# Reshaping a helical minibinder against a bacterial copper-binding protein

The starting design was a 76-residue minibinder that laid three helices against a copper-binding protein from Pseudomonas aeruginosa.

Target sequence: MKTRYLYATLLLALTFGAQAETMPGMAMEDMQTQQAAATATAEGTVKAIAPDRASITVAHGAVPTLRWPPMTMRFKITPEQSHGLTVGDRVTFDFRVDAGAASIVAIRRQ

Starting binder: SNFEEAAAQAILKRELERLIRILERKKKRNAGTPEGTSIQQMIRLLERDVKNPPKPKELPIALALIAGAKALIEAN

Predicted complex (target, then binder):
Amino acid sequence: MKTRYLYATLLLALTFGAQAETMPGMAMEDMQTQQAAATATAEGTVKAIAPDRASITVAHGAVPTLRWPPMTMRFKITPEQSHGLTVGDRVTFDFRVDAGAASIVAIRRQ
Amino acid sequence: SNFEEAAAQAILKRELERLIRILERKKKRNAGTPEGTSIQQMIRLLERDVKNPPKPKELPIALALIAGAKALIEAN
């Protein structure tokens, strides 16, 4: 039953953290509609870029769709996505939170 | 089953309450700052989920809120 998979996903996410992002054998359709992944758009200022450019820290405004207040938070990013970004840039970005990890989907300077 | 739902909700409630306790300490350290205001806002949101447990369809948003709470803890 699909309710059983929801509870298994919740338990895995809480006990094993981001390592439990997907379970083998689950149907992709169920995973996409029922997973602990949430997406949103935010605006903010780049506060730091990791030396390997695999993460950035952004002081962003509220994200009402996720019920987030304004906060400063680290996001996973790729070097390609971070190309041309510098500390102090104002950005608009789409991101995903999956099992406690936040990743940039798309980012652009304002 | 109702037993599996109750067990999952108990685990979720325990995690929410754990995060609230940590955030209360972080709030005290950040009194009078914008960070402290954001921490207080997060505490209120987590407390609402303790009182009104998320339905299965709301789990992605509830887990995203938890991720936000953990990020606030890490930053402060």

Helix 1 rested on target Y7 and L11. Helix 2 followed the target loop from R67 to P70, while helix 3 touched that loop and reached target M71, M73, R74, V97 and G100. Every structure and binding verdict here came from computation, with no experiment behind it.

Each mutant was built on, and compared with, the best design so far, called the template.

## 1. S38->Y

Binder S38, in helix 2, sat against target P69 and hydrogen-bonded to the backbone of P70. Tyrosine left the binder about as potent in predicted binding, and the template stayed. The new residue lay against both prolines without the hydrogen bond, and binder A8 lost target Y7, so gains and losses may have cancelled.

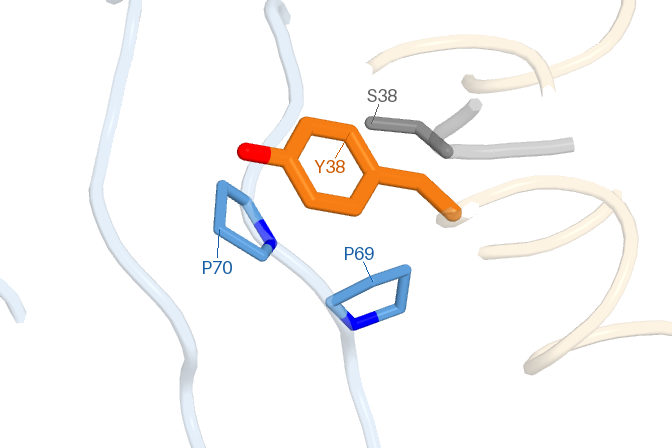
S38->Y beside target P69 and P70, with the old side chain gray, the new one orange and target residues blue. In every panel, a dashed line is a polar contact in that particular model; only those that persist from model to model count as bonds in the text.

## 2. E5->K and E74->P

Binder E5, in helix 1, had no lasting target contact, whereas E74, in helix 3, formed a salt bridge with target R74. With both replacements in place, predicted binding fell, and the pair was dropped. Neither new residue held a contact, and the binder shifted. Losing the bridge and putting proline in a helix were plausible causes, though neither replacement was tested alone.

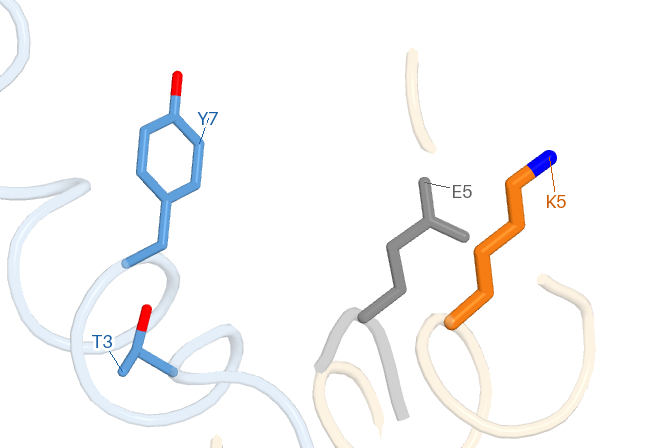
E5->K with target T3 and Y7.

## 3. E15->L and L65->I

Binder E15, in helix 1, grazed target L14, and L65, in helix 3, leaned on target R67. The pair appeared to have little effect on modelled binding and was not kept. L15 met target T15, and I65 stayed on R67. The new packing may have been offset elsewhere, as binder M42 lost target P69 and binder D49 lost its salt bridge to R67.

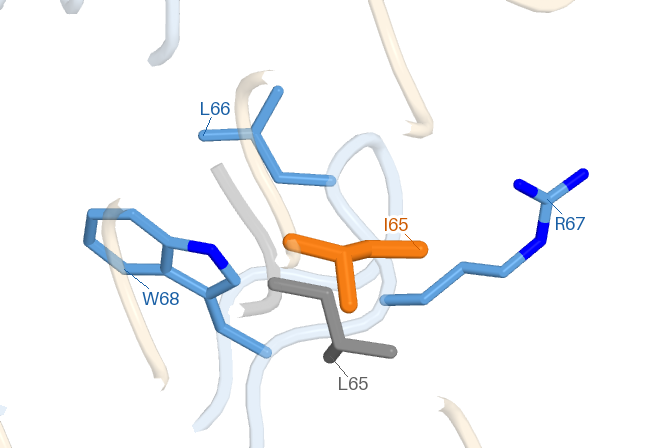
L65->I with target L66, R67 and W68.

## 4. D49->Y

Binder D49, in helix 2, paired its negative charge with target R67. Following the change to tyrosine, the complex showed impaired predicted binding, so aspartate stayed. Y49 only brushed the arginine, binder M42 left target P69, and binder L59 gained target L6. A neutral ring was probably a poor substitute for the charge pair.

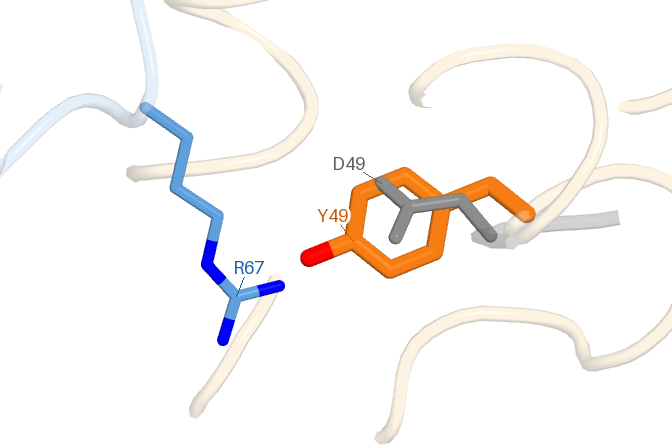
D49->Y beside target R67.

## 5. E4->W

Binder E4, in helix 1, lightly touched target R4 and Y7. Tryptophan rendered the binder roughly as potent as the template in computed binding and was not adopted. W4 settled on target L11, but this extra hydrophobic contact apparently added little.

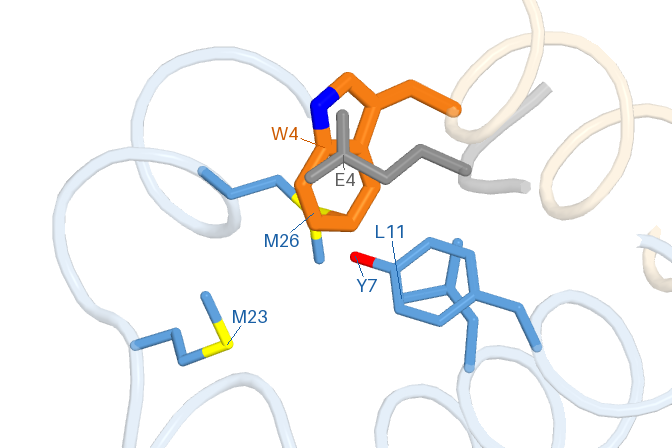
E4->W with target Y7, L11, M23 and M26, the old binder overlaid on the new pose.

## 6. A67->L

Binder A67, in helix 3, rested on target G100. With leucine in place, predicted binding rose sharply, and this mutant became the template. L67 kept G100 and also reached target M73, V97, A101 and A102. The longer side chain probably filled a hydrophobic hollow that alanine's methyl group had left open, burying more nonpolar surface.

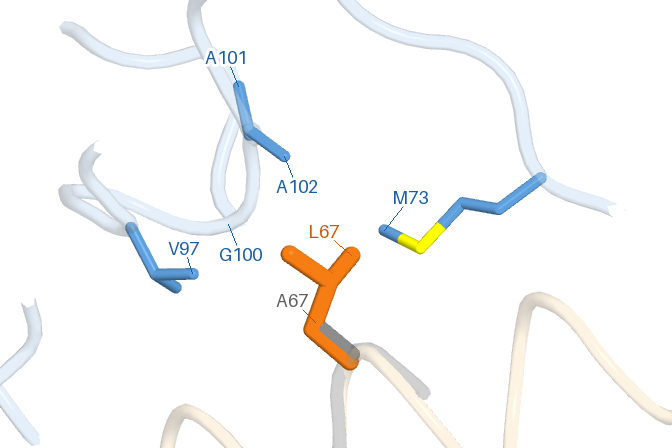
A67->L with target M73, V97, G100, A101 and A102.

## 7. D49->N

In the new template, binder D49 still formed its salt bridge with target R67. Asparagine appeared to impair modelled binding severely and was discarded. N49 held no stable contact, and binder L45 lost its backbone hydrogen bond to R67, although binder I66 gained target L14. Because asparagine is close to aspartate in size, the missing charge was the likely problem.

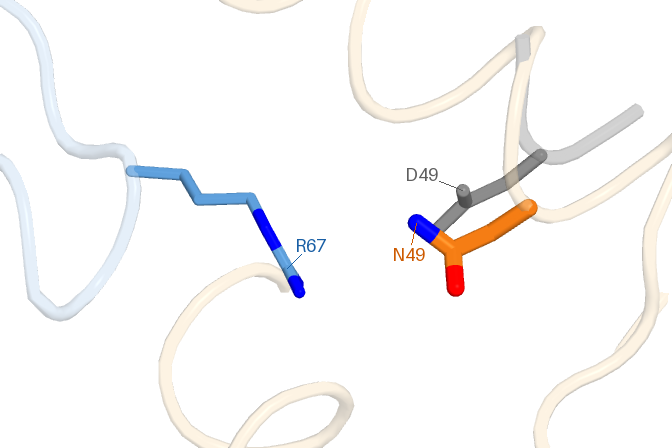
D49->N beside target R67.

## 8. D49->Q

Binder D49, the partner of target R67, was next changed to glutamine. Afterwards the complex showed weaker predicted binding, and the template stood. Q49 only skimmed R67, and binder L45 again lost its backbone hydrogen bond. New contacts from binder E5 and Q9 to target T3 and Y7 did not compensate. Like tyrosine and asparagine, glutamine lacked the charge this position seemed to prefer.

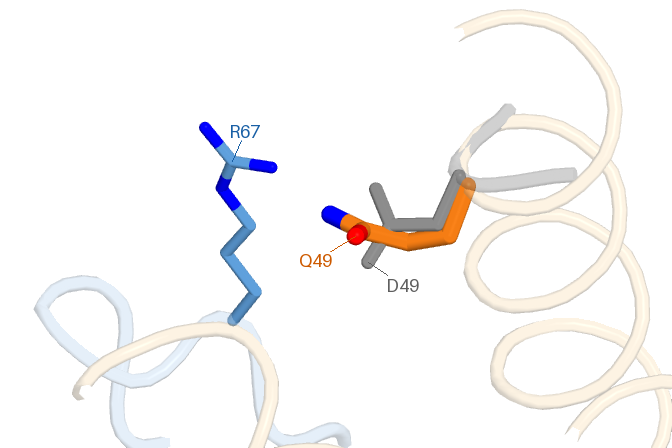
D49->Q beside target R67.

## 9. M42->L and L72->V

Binder M42, in helix 2, lay on target P69, and L72, in helix 3, on target M71. Together the replacements made the binder far less potent in predicted binding, and both were dropped. L42 moved to M71, while V72 touched M71 and M73. Binder S38, L45 and A64 lost their packing against target P69, R67 and V97, respectively. The altered shapes may have unseated neighboring residues, but the blame could not be divided.

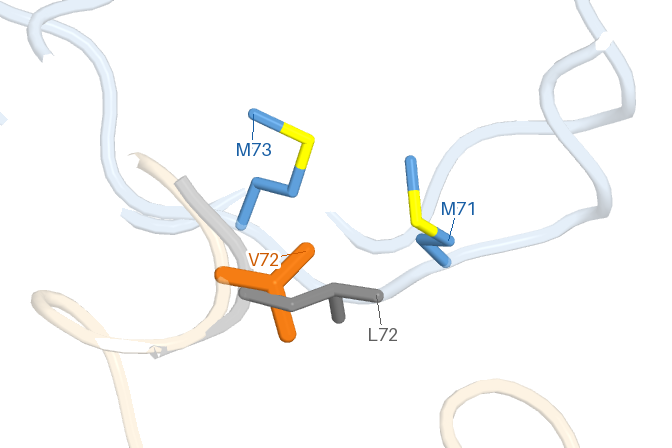
L72->V with target M71 and M73, the old binder overlaid on the new pose.

## 10. A75->L

Binder A75, at the end of helix 3, just reached target T72. With leucine there, computed binding fell, so alanine stayed. L75 pressed against target T72 and M73, and binder I61 gained target R67. These added contacts did not explain the decline.

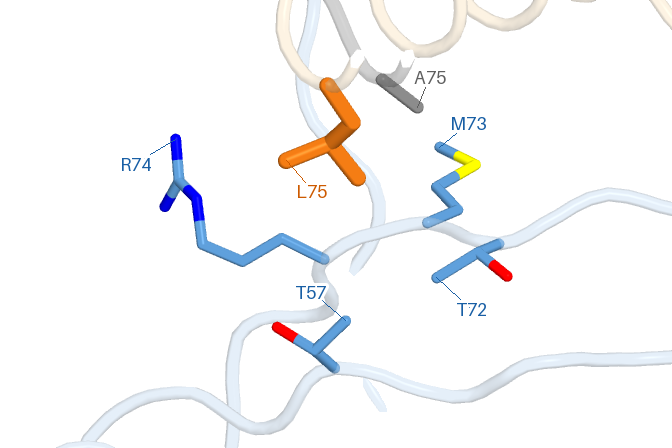
A75->L with target T57, T72, M73 and R74.

## 11. A71->V

Binder A71, a helical turn from L67, sat against target M73. Valine appeared to weaken predicted binding greatly and was rejected. V71 still touched M73 and binder I61 gained target L66, but L67 lost target M73 and A102. The branched side chain probably crowded a tight spot and eased L67 partly out of its hollow.

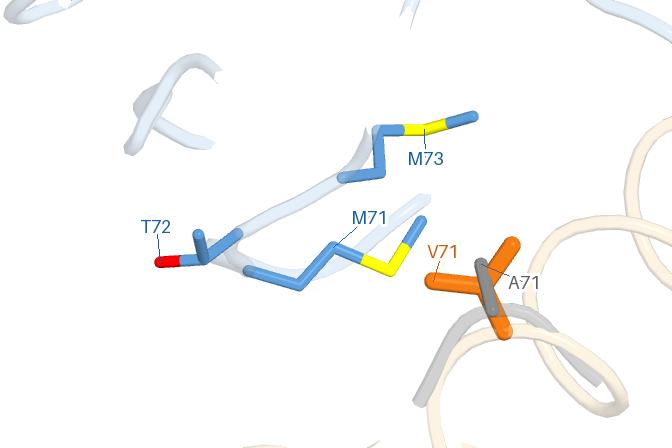
A71->V with target M71, T72 and M73.

## 12. Q9->N

Binder Q9, in helix 1, made glancing contact with target Y7. Following the replacement, the complex showed essentially unchanged modelled binding, and the template remained. The shorter N9 had no persistent partner, suggesting that the original touch mattered little.

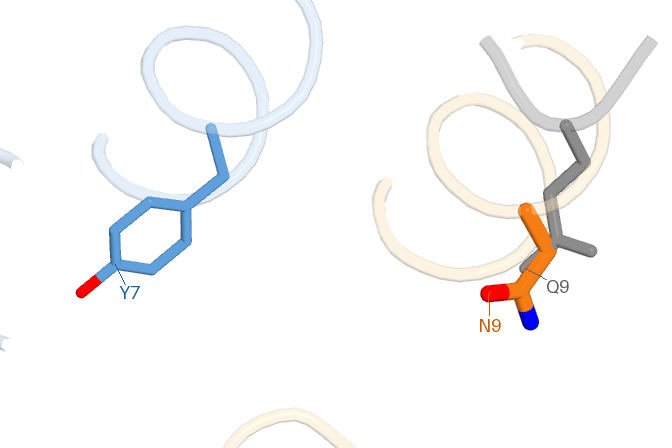
Q9->N beside target Y7.

## 13. Q41->V

Binder Q41, in helix 2, lay against target P69. Valine was predicted to render the binder more potent at binding, and it joined L67 in the template. V41 stayed on P69, where a compact nonpolar group may have suited the proline ring better than an amide. Changes in helix 1 could also have contributed: binder E4 formed a salt bridge with target R4, E5 met target T3, and Q9 hydrogen-bonded to target Y7.

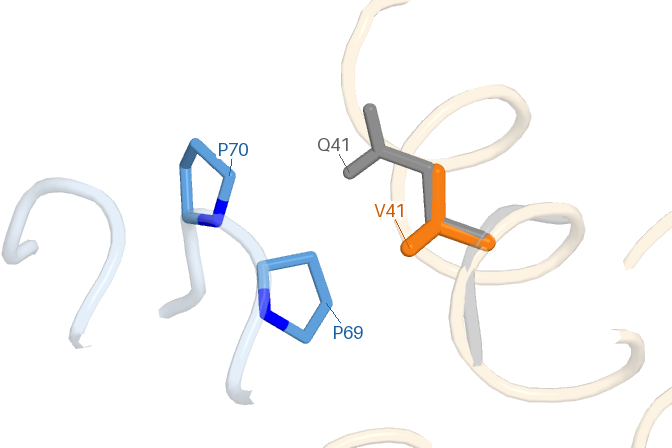
Q41->V with target P69 and P70.

## 14. G68->F

Binder G68, in helix 3, faintly contacted target W68 and M71. With phenylalanine in place, predicted binding fell steeply, and glycine was retained. The mutant could not be placed reliably on the target, so its contacts were unknown. Most likely the helix ran too close to the target here to admit a large ring.

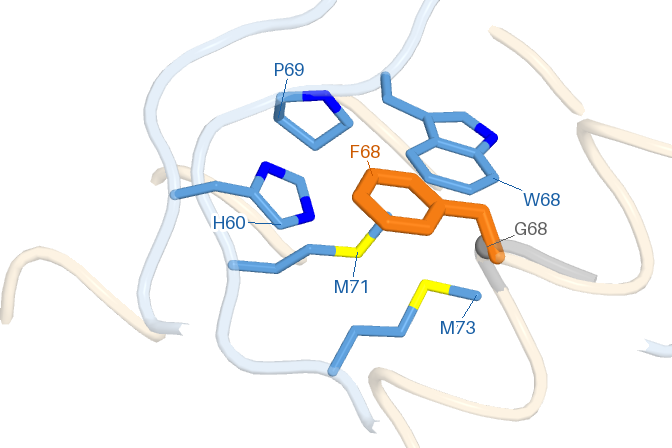
G68->F overlaid on the template's pose, with target H60, W68, P69, M71 and M73.

## 15. L45->A and R48->D

In helix 2, binder L45 leaned on target R67 and made a backbone hydrogen bond to it, while binder R48 grazed the same arginine. The pair appeared to improve modelled binding, and both entered the template. A45 preserved the packing and hydrogen bond, D48 found no regular partner, and helix 1 shed contacts with target T3, Y7 and L14. Swapping positive charge for negative near R67 may have helped at a distance, but the smaller residue at 45 could equally have mattered.

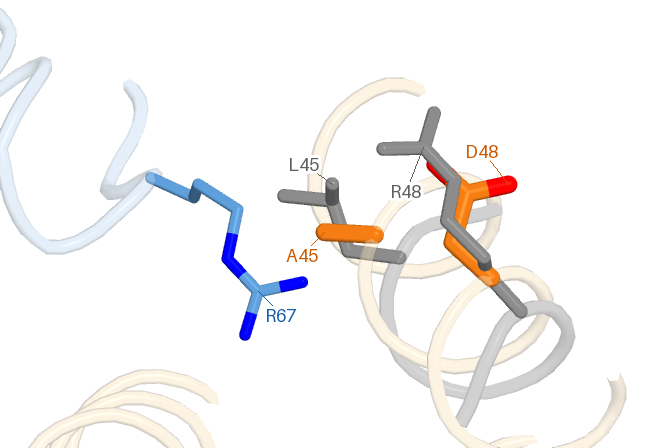
L45->A and R48->D beside target R67.

## 16. P56->W

Binder P56, early in helix 3, scarcely reached target Y7. Following the change to tryptophan, the complex showed about the same predicted binding, and proline stayed. W56 rested on target L6, a contact perhaps too peripheral to matter.

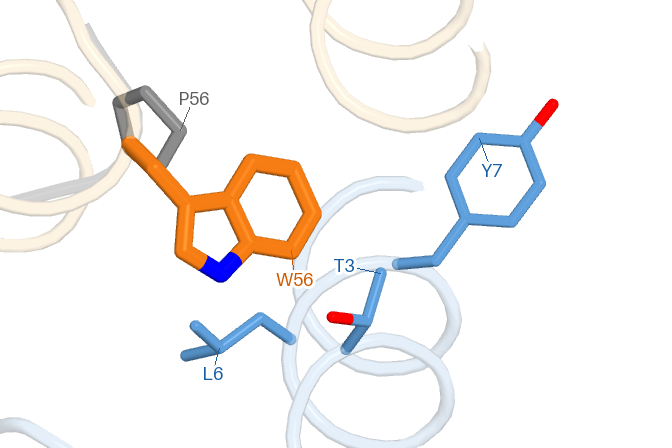
P56->W with target T3, L6 and Y7.

## The final design and what the target wants

The best design was mutant 15, carrying Q41->V, L45->A, R48->D and A67->L. Its predicted binding was far better than that of the start, and its interface was modelled with confidence.

Final binder: SNFEEAAAQAILKRELERLIRILERKKKRNAGTPEGTSIQVMIRALEDDVKNPPKPKELPIALALILGAKALIEAN

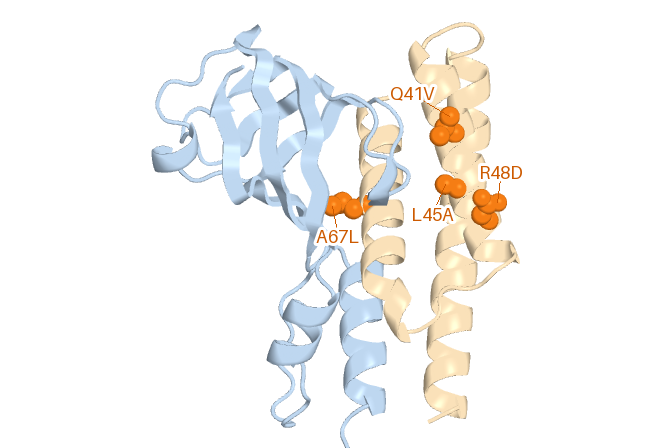
The final complex, with the target pale blue, the binder pale orange and side chains that differ from the start as orange spheres.

The predictions favored, above all, leucine at binder position 67, reaching the hydrophobic patch around target M73, V97 and A102. Nearby they favored small residues, since enlarging binder G68, A71 or A75 lowered computed binding. Binder L72 on target M71, M42 on target P69 and E74 paired with target R74 also looked worth keeping, though each was changed only alongside another residue.

Along the target loop, the predictions favored valine at binder 41 against P69 and negative charge near R67. Aspartate at binder 49 beat every neutral replacement tried, although one mutant lost its salt bridge without a clear cost. Binder A45 and D48 were favored as a pair.

Added bulk against the target's N-terminal helix brought no clear predicted gain. The changes to avoid were neutralizing binder 49 and crowding the closely fitted face of helix 3.